# Side-chain preferences at the surface of a Rhodovulum gene transfer agent protein

A lysine, with a long nonpolar stem and a tip that donates hydrogen bonds, stands at the edge of a largely hydrophobic site on the target, a gene transfer agent family protein from Rhodovulum. A 64-residue minibinder is modeled against this site. All structures here are computed, and the effects on binding are estimates that no experiment has tested.

Target sequence: MANPMKGEVDIEACGEQLRLILSFNAIAELEEEAGRTLAEIMTSLKAGSVRTMRLILWAAMRDHRPATTLRQAGAVAEELGPELGPVLGKVIAACGFLAAEDPAPGKPDPAKRSAGTGAASGSDMG

Starting binder sequence: SNSEYIRLLNRLARAVEERLRSSFMRRFFSSMIERFEERLRRRGGISRRMLRFARMLLEILESA

Structure prediction before any mutation:
Amino acid sequence: MANPMKGEVDIEACGEQLRLILSFNAIAELEEEAGRTLAEIMTSLKAGSVRTMRLILWAAMRDHRPATTLRQAGAVAEELGPELGPVLGKVIAACGFLAAEDPAPGKPDPAKRSAGTGAASGSDMG
Amino acid sequence: SNSEYIRLLNRLARAVEERLRSSFMRRFFSSMIERFEERLRRRGGISRRMLRFARMLLEILESA
Repeated sequence: MANPMKGEVDIEACGEQLRLILSFNAIAELEEEAGRTLAEIMTSLKAGSVRTMRLILWAAMRDHRPATTLRQAGAVAEELGPELGPVLGKVIAACGFLAAEDPAPGKPDPAKRSAGTGAASGSDMG
Repeated sequence: SNSEYIRLLNRLARAVEERLRSSFMRRFFSSMIERFEERLRRRGGISRRMLRFARMLLEILESA
């Protein structure tokens, strides 16, 4: 069973049980692939962007299926049909990025790439 | 504050019903708002990130 405290949402699609989560890494990959911030991505959803719906689902699938392609996410989205909206809403609302208080939800890896990681805690991202 | 967050959630719910035509978008935002309300009930409080995100969503929904 999915753990809502971890932000996990379980679905059944394409003959499989899939576990969805928007981790920090998933959100970073989402923003990188979209070339847009999360706020801009949400605006695209309001406009009804199917491309954006698929991209969010793709990002949510990757923690458990690192090799997930956009085409595979599209197949899952198609099978979900009218349930796609509710599923994506749950995943976004449950994500650790939103749940964590001002300390970053995931601490940067201790093996930092640079000594100047002054944003390791107490993020001013607003 | 919790009262500010509650007001934002009520406005979000109203905006969903008044402004969204798409079944997908109505269901998407309603599911998300339901989850926010559940979290408030469980925790009794909100983070600054949650408050900022809710404000952003409201701006998106209320913009033409």

The lysine, target K46, lies against binder L20 and M25 and hydrogen-bonds to the backbone at the end of binder helix 3. That helix also covers target M42, while binder helix 2 follows the target from P82 to A93. Each mutant is made from the best design so far and compared with it, and its replacements are kept only if predicted binding improves.

## The two contact helices and their connecting loop

If I46N+M50Y is introduced, the predicted verdict for binding is impairment. Binder I46, in the loop, has no lasting contact with the target, and M50 in helix 3 only grazes target L98 and A99. The mutant has no reliable modeled placement, a loss these sparse contacts do not explain.

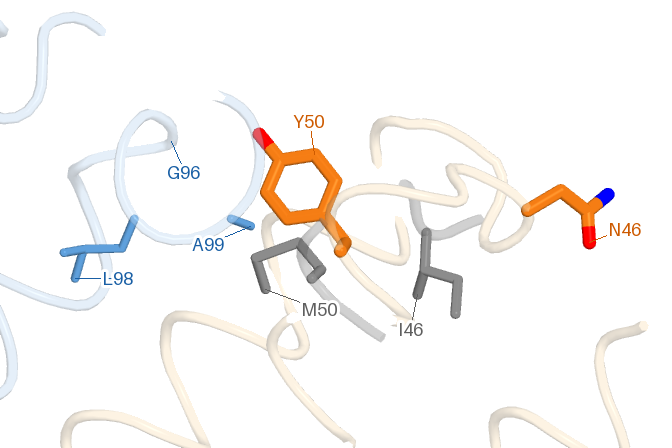
M50Y and I46N are shown with target G96, L98 and A99, with old side chains in gray, new ones in orange and target residues in blue. Throughout, dashed lines are the polar contacts of just the one model drawn; the text counts only contacts that most of the models share.

Seemingly, the predicted affinity of R27E+M56N+I60A is lower than that of the starting design. Binder R27 forms a salt bridge with target E83, M56 rests on target A39 and M42, and I60 covers target M42, T43 and K46. No dependable pose remains, plausibly because like charges now meet and helix 3 loses nonpolar surface.

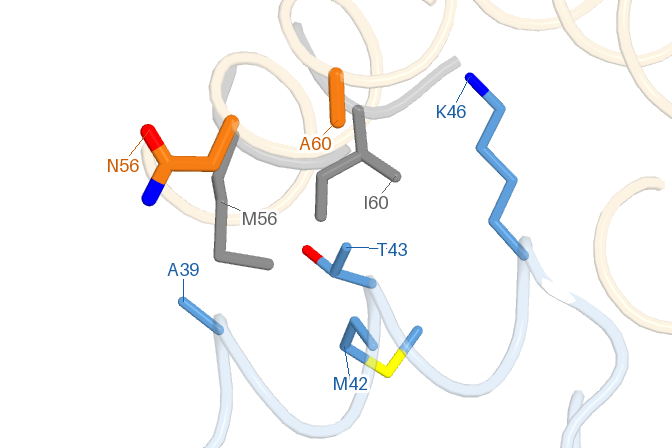
I60A and M56N are overlaid on the earlier pose beside target A39, M42, T43 and K46.

Mutant M32I+F36H shows diminished binding in the model. In helix 2, binder M32 lies over target G89, I92 and A93, and F36 also meets that alanine. A polar histidine may suit this patch poorly, but the mutant's position is uncertain and neither replacement is isolated.

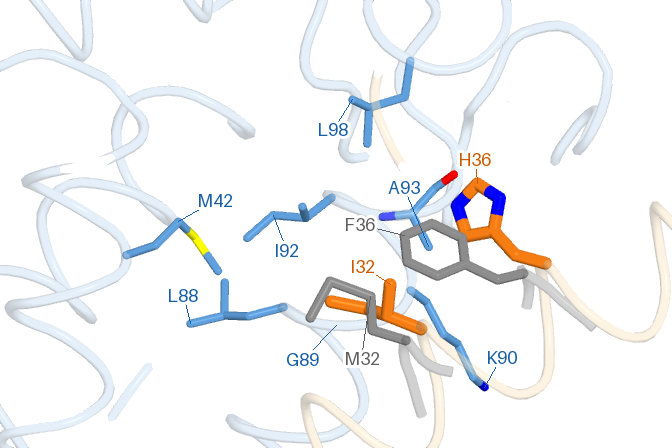
M32I and F36H are overlaid on the earlier pose near target G89, I92 and A93.

With R39K+F53W, the expected result is impaired binding. Binder R39 only brushes target A94 and A99, whereas F53 nestles against target M42, I92 and L98. The complex is no longer well defined, perhaps because the larger indole crowds these side chains.

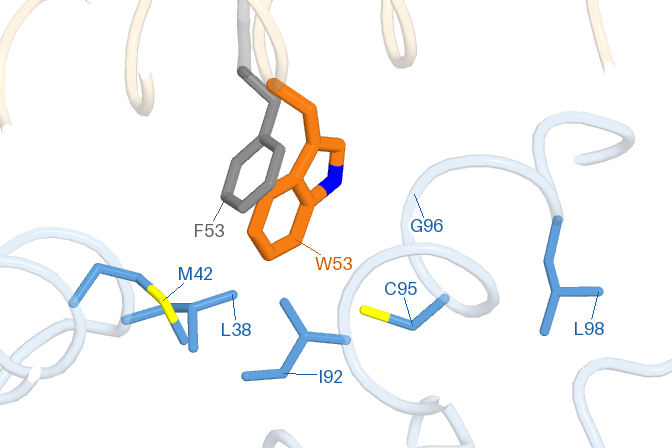
F53W is shown with target L38, M42, I92 and L98.

The computed affinity of M32Q+F36D appears lower. The binder side chains that cover target A93 become an amide and a carboxylate, and no convincing pose emerges. Burying such groups against a methyl group probably costs hydration without supplying hydrogen bonds in return.

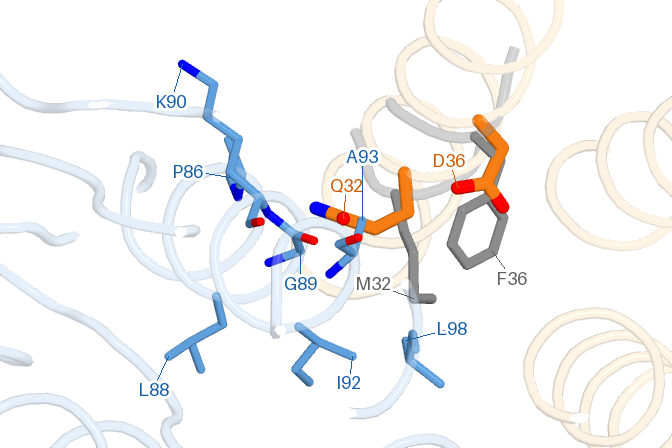
M32Q and F36D are overlaid on the earlier pose near target G89, I92 and A93.

Mutant I46A+R48Q leaves predicted binding roughly preserved. Binder position 46 makes no steady contact with either side chain, and glutamine gives up only the marginal touch of binder R48 on target D102. Neither original side chain seems essential, but without a gain the pair is set aside.

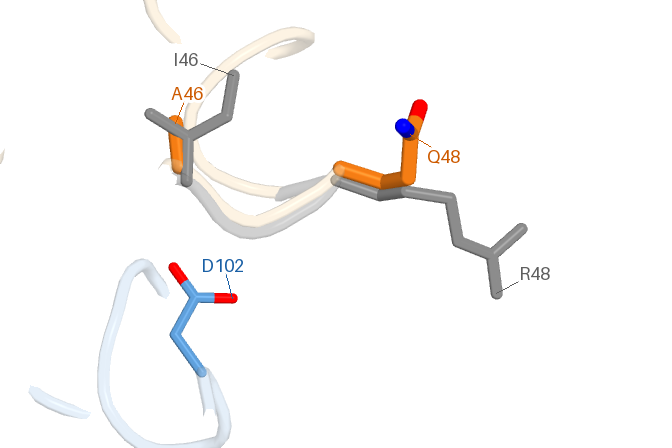
R48Q and I46A are shown with target D102, the old binder overlaid on the new pose.

If S31L+F53Y is introduced, binding is predicted to suffer. Binder S31 hydrogen-bonds to the backbone of target P86, a close approach that leucine may obstruct. Tyrosine adds a hydroxyl to the binder ring facing nonpolar target M42, I92 and L98. Either change could account for the lack of a settled pose.

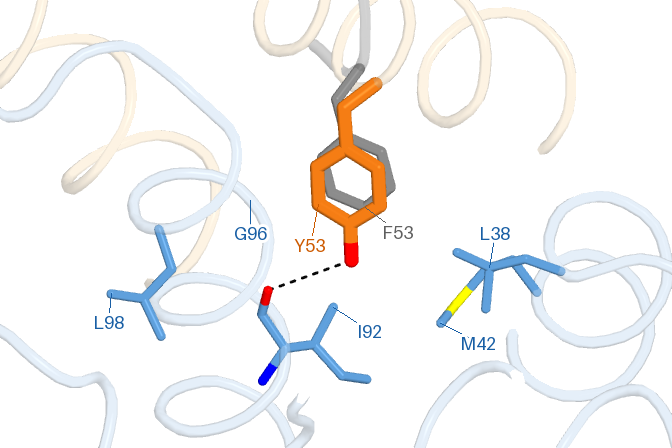
F53Y is shown with target L38, M42, I92 and L98.

For L57F+I60M+L61K, modeled affinity seems lower. Binder L57 and I60 share target M42, while the backbones of I60 and L61 bond to target K46. The mutant cannot be placed reliably, possibly because its reshaped side chains fit the methionine poorly or its new positive charge sits near the target lysine.

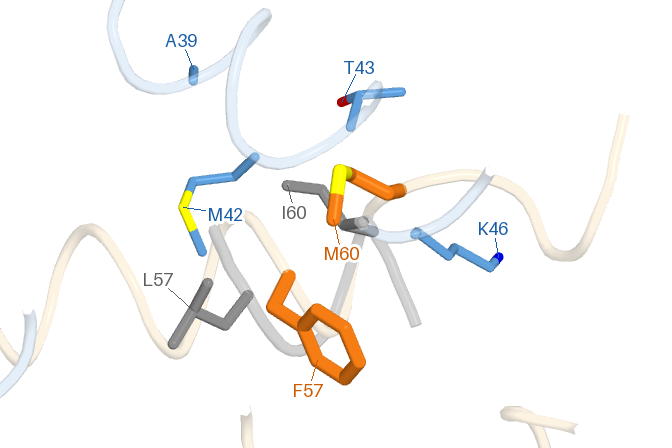
I60M and L57F are overlaid on the earlier pose beside target A39, M42, T43 and K46.

## Along the face of helix 2

Mutant R35Y+G45S, still made from the starting design, shows enhanced predicted binding. Binder R35 leans on target K90 and A93, whereas tyrosine covers target A93 and A94 and hydrogen-bonds to the backbone of target P4. Binder M32 also gains contact with target M42, while loop position 45 stays out of contact. A ring lying over small alanines is the likelier source of the gain, although it is not tested alone. Both replacements are carried forward.

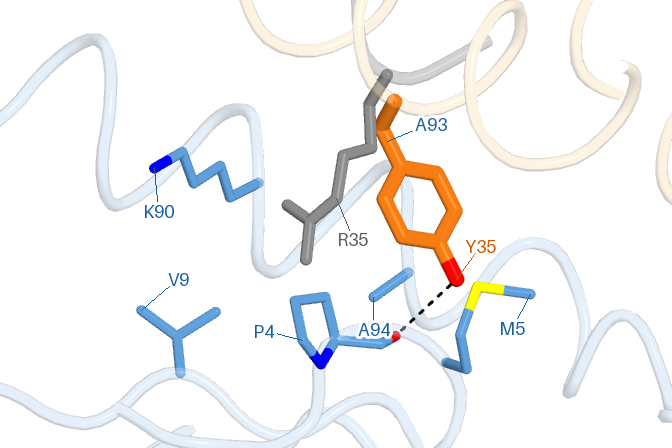
R35Y is shown with target P4, K90, A93 and A94.

If F28Q+I60E is introduced, the predicted verdict is severe impairment. Binder F28 occupies the middle of the site, among target M42, L45, G85, L88, G89 and I92, and I60 rests on target M42 and K46. The glycines, lacking side chains, presumably leave room for a flat ring. No credible pose survives, probably because both replacements put polar groups where nonpolar ones were packed.

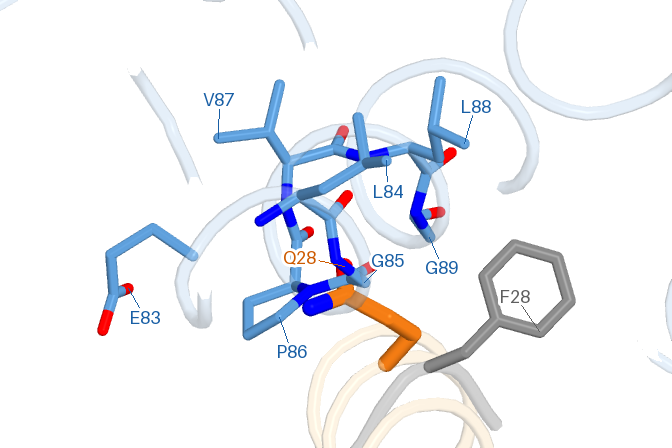
F28Q is overlaid on the earlier pose near target G85, L88 and G89.

Seemingly, F24Y+R27D has lower predicted affinity than the best design so far. In a shifted pose, binder Y24 retains target M53 and L84 but exchanges G85 for P82. Binder D27 still touches target P86, yet loses the salt bridge to E83 and the hydrogen bond to the P82 backbone. Binder M25 moves from target K46 to G48 and M53, and binder S31 reaches target G89. These new contacts apparently fail to repay the losses.

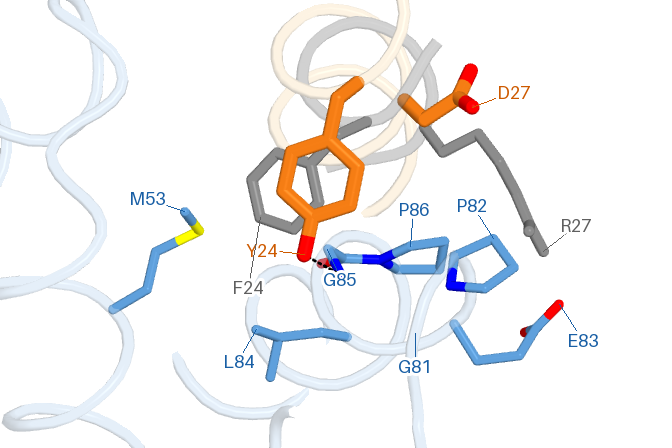
F24Y and R27D are shown with target M53, P82, E83, L84 and P86.

Mutant F24M+S31F has greatly diminished binding in the model. It removes the binder ring lying on target M53, L84 and G85 and introduces one where serine closely approaches target P86. The binder finds no clear seat, and crowding at its position 31 would fit the earlier result with leucine.

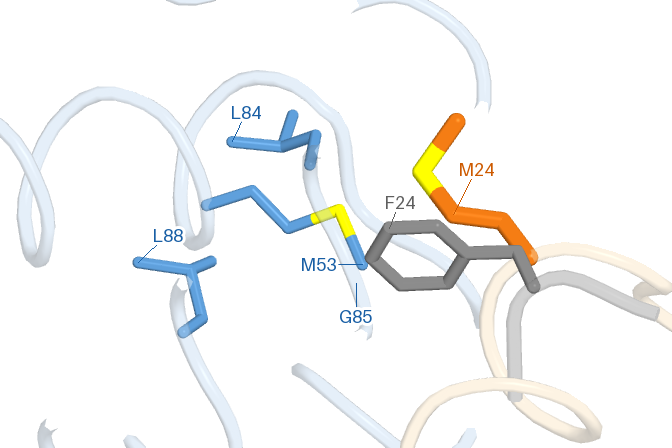
F24M is shown with target M53, L84, G85 and L88.

With F29P+I60Y, the expected result is a large impairment. Binder F29 and I60 both touch target M42 in the best design so far, and the mutant has no trustworthy pose. Proline, which lacks a backbone amide hydrogen, may disrupt helix 2, while tyrosine may be too bulky beside target M42 and K46.

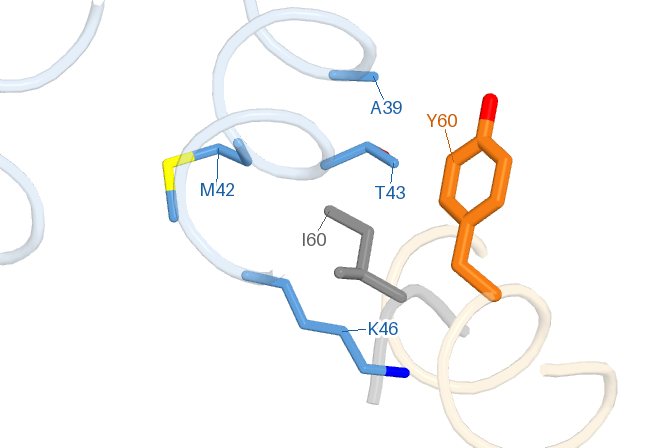
I60Y is overlaid on the earlier pose beside target A39, M42, T43 and K46.

The computed affinity of M32I+F36L appears about the same. Binder I32 keeps target G89 and A93 but no longer reaches M42 or I92. Binder L36 loses its hold on target A93, which binder F53 now touches. This tolerance suggests that histidine was the greater burden in M32I+F36H, although the background differs. The pair is not retained.

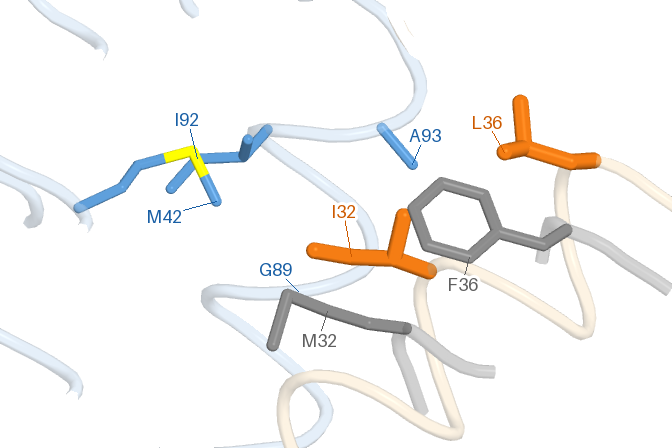
M32I and F36L are shown with target M42, G89, I92 and A93.

Mutant S31P+R39Q shows sharply diminished predicted binding. Binder R39 only skims target M5, whereas S31 sits against target P86 and bonds to its backbone. Proline removes the hydroxyl and may distort the middle of helix 2, the more plausible reason that the placement becomes uncertain.

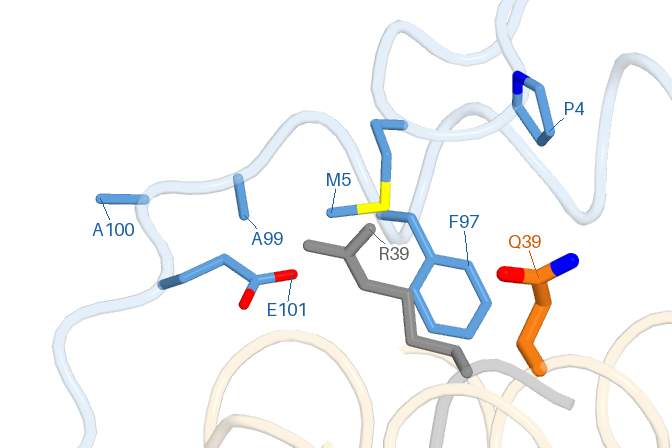
R39Q is shown with target P4, M5, F97 and A99.

If S31A+M32I is introduced, the predicted verdict is improvement. Binder A31 forgoes the hydrogen bond but touches target G89 as well as P86. Binder I32 again keeps only target G89 and A93, and binder F24 gains target L45. Small size thus seems to matter more than a hydroxyl at position 31, and alanine also favors a helix. Both replacements are kept.

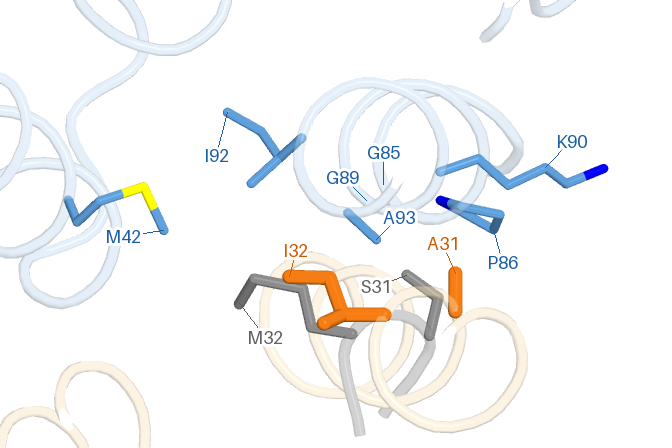
M32I and S31A are shown with target M42, P86, G89, I92 and A93.

## Helix 3, the center and the rim

Seemingly, A54L+L61V has higher predicted affinity. Binder position 54 has no persistent target contact before or after, while the backbone of V61 bonds to target K46, as that of L61 does at the start but no longer does by this stage. The contacts explain little, and better packing within the binder is only a possibility. Both replacements pass into the best design so far.

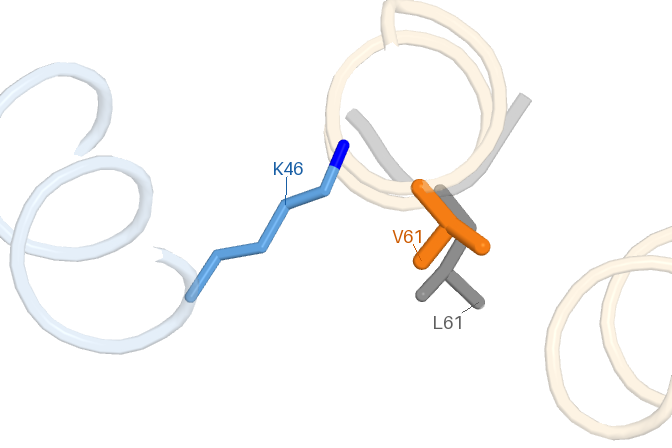
L61V is shown with target K46.

Mutant F28M+I32Y has much diminished binding in the model. A flexible chain replaces the central binder ring between target M42, L45, L88 and I92, and a large ring replaces the isoleucine lying close over target G89 and A93. No stable placement is predicted, perhaps because one space is underfilled and its neighbor overfilled.

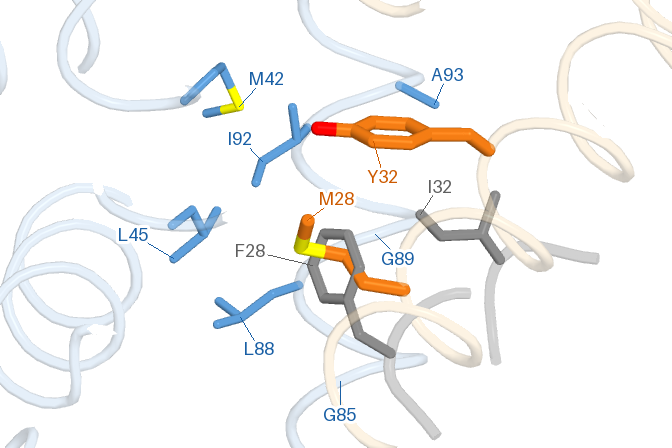
F28M and I32Y are shown with target M42, L45, L88, G89, I92 and A93.

If M25A+R39K+M50V is introduced, binding is expected to improve. The pose shifts, and binder A25 keeps target K46 while releasing L45. Binder positions 39 and 50 both leave target F97, with K39 just brushing target L98 and A99 and V50 settling on that leucine. Binder R49 now lies against target F97 and bonds to its backbone, and binder F29 meets target K46 as V61 loses its bond there. The smaller side chains may let the helices reseat, though none can be credited alone. All three replacements are kept.

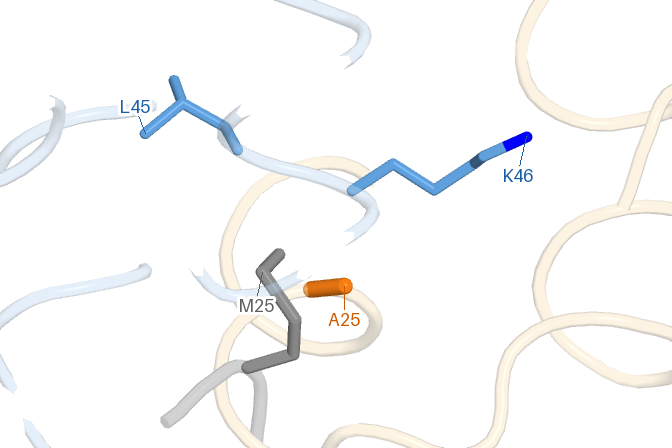
M25A is shown with target L45 and K46.

## The interface as a whole

The best design overall carries M25A+S31A+M32I+R35Y+R39K+G45S+M50V+A54L+L61V. Its predicted binding is far better than that of the start, and its modeled interface is well defined.

Final binder sequence: SNSEYIRLLNRLARAVEERLRSSFARRFFSAIIEYFEEKLRRRGSISRRVLRFLRMLLEIVESA

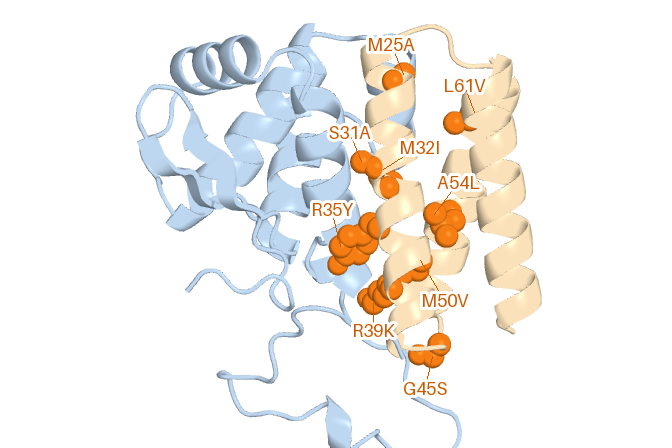
The final complex is shown with the target in pale blue, the binder in pale orange and the side chains that differ from the start as orange spheres.

The predictions favor a hydrophobic core that stays unchanged from the start. Binder F28 lies over target G85 and G89, flanked by M42, L45, L88 and I92, and binder F24 covers target L45, M53 and L84. From helix 3, binder F53 meets target I92 and L98, while binder M56, L57 and I60 cover the patch around target A39 and M42. Polar contacts belong at the rim, where binder R27 pairs with target E83, binder R49 bonds to the backbone of target F97, and the end of helix 3 accepts hydrogen bonds from target K46.

Along helix 2, the models prefer a small residue at position 31, a medium nonpolar one at 32 and a nonpolar one at 36. Tyrosine at 35 suits target A93 and A94, although its bond to target P4 is absent from the final complex. Because replacements always come in combination, the warnings are inferences: the predictions disfavor proline within helix 2, bulk at binder positions 31 and 32, acids at 27, larger rings at 53, loss of the ring at 28, and polar side chains in the hydrophobic core.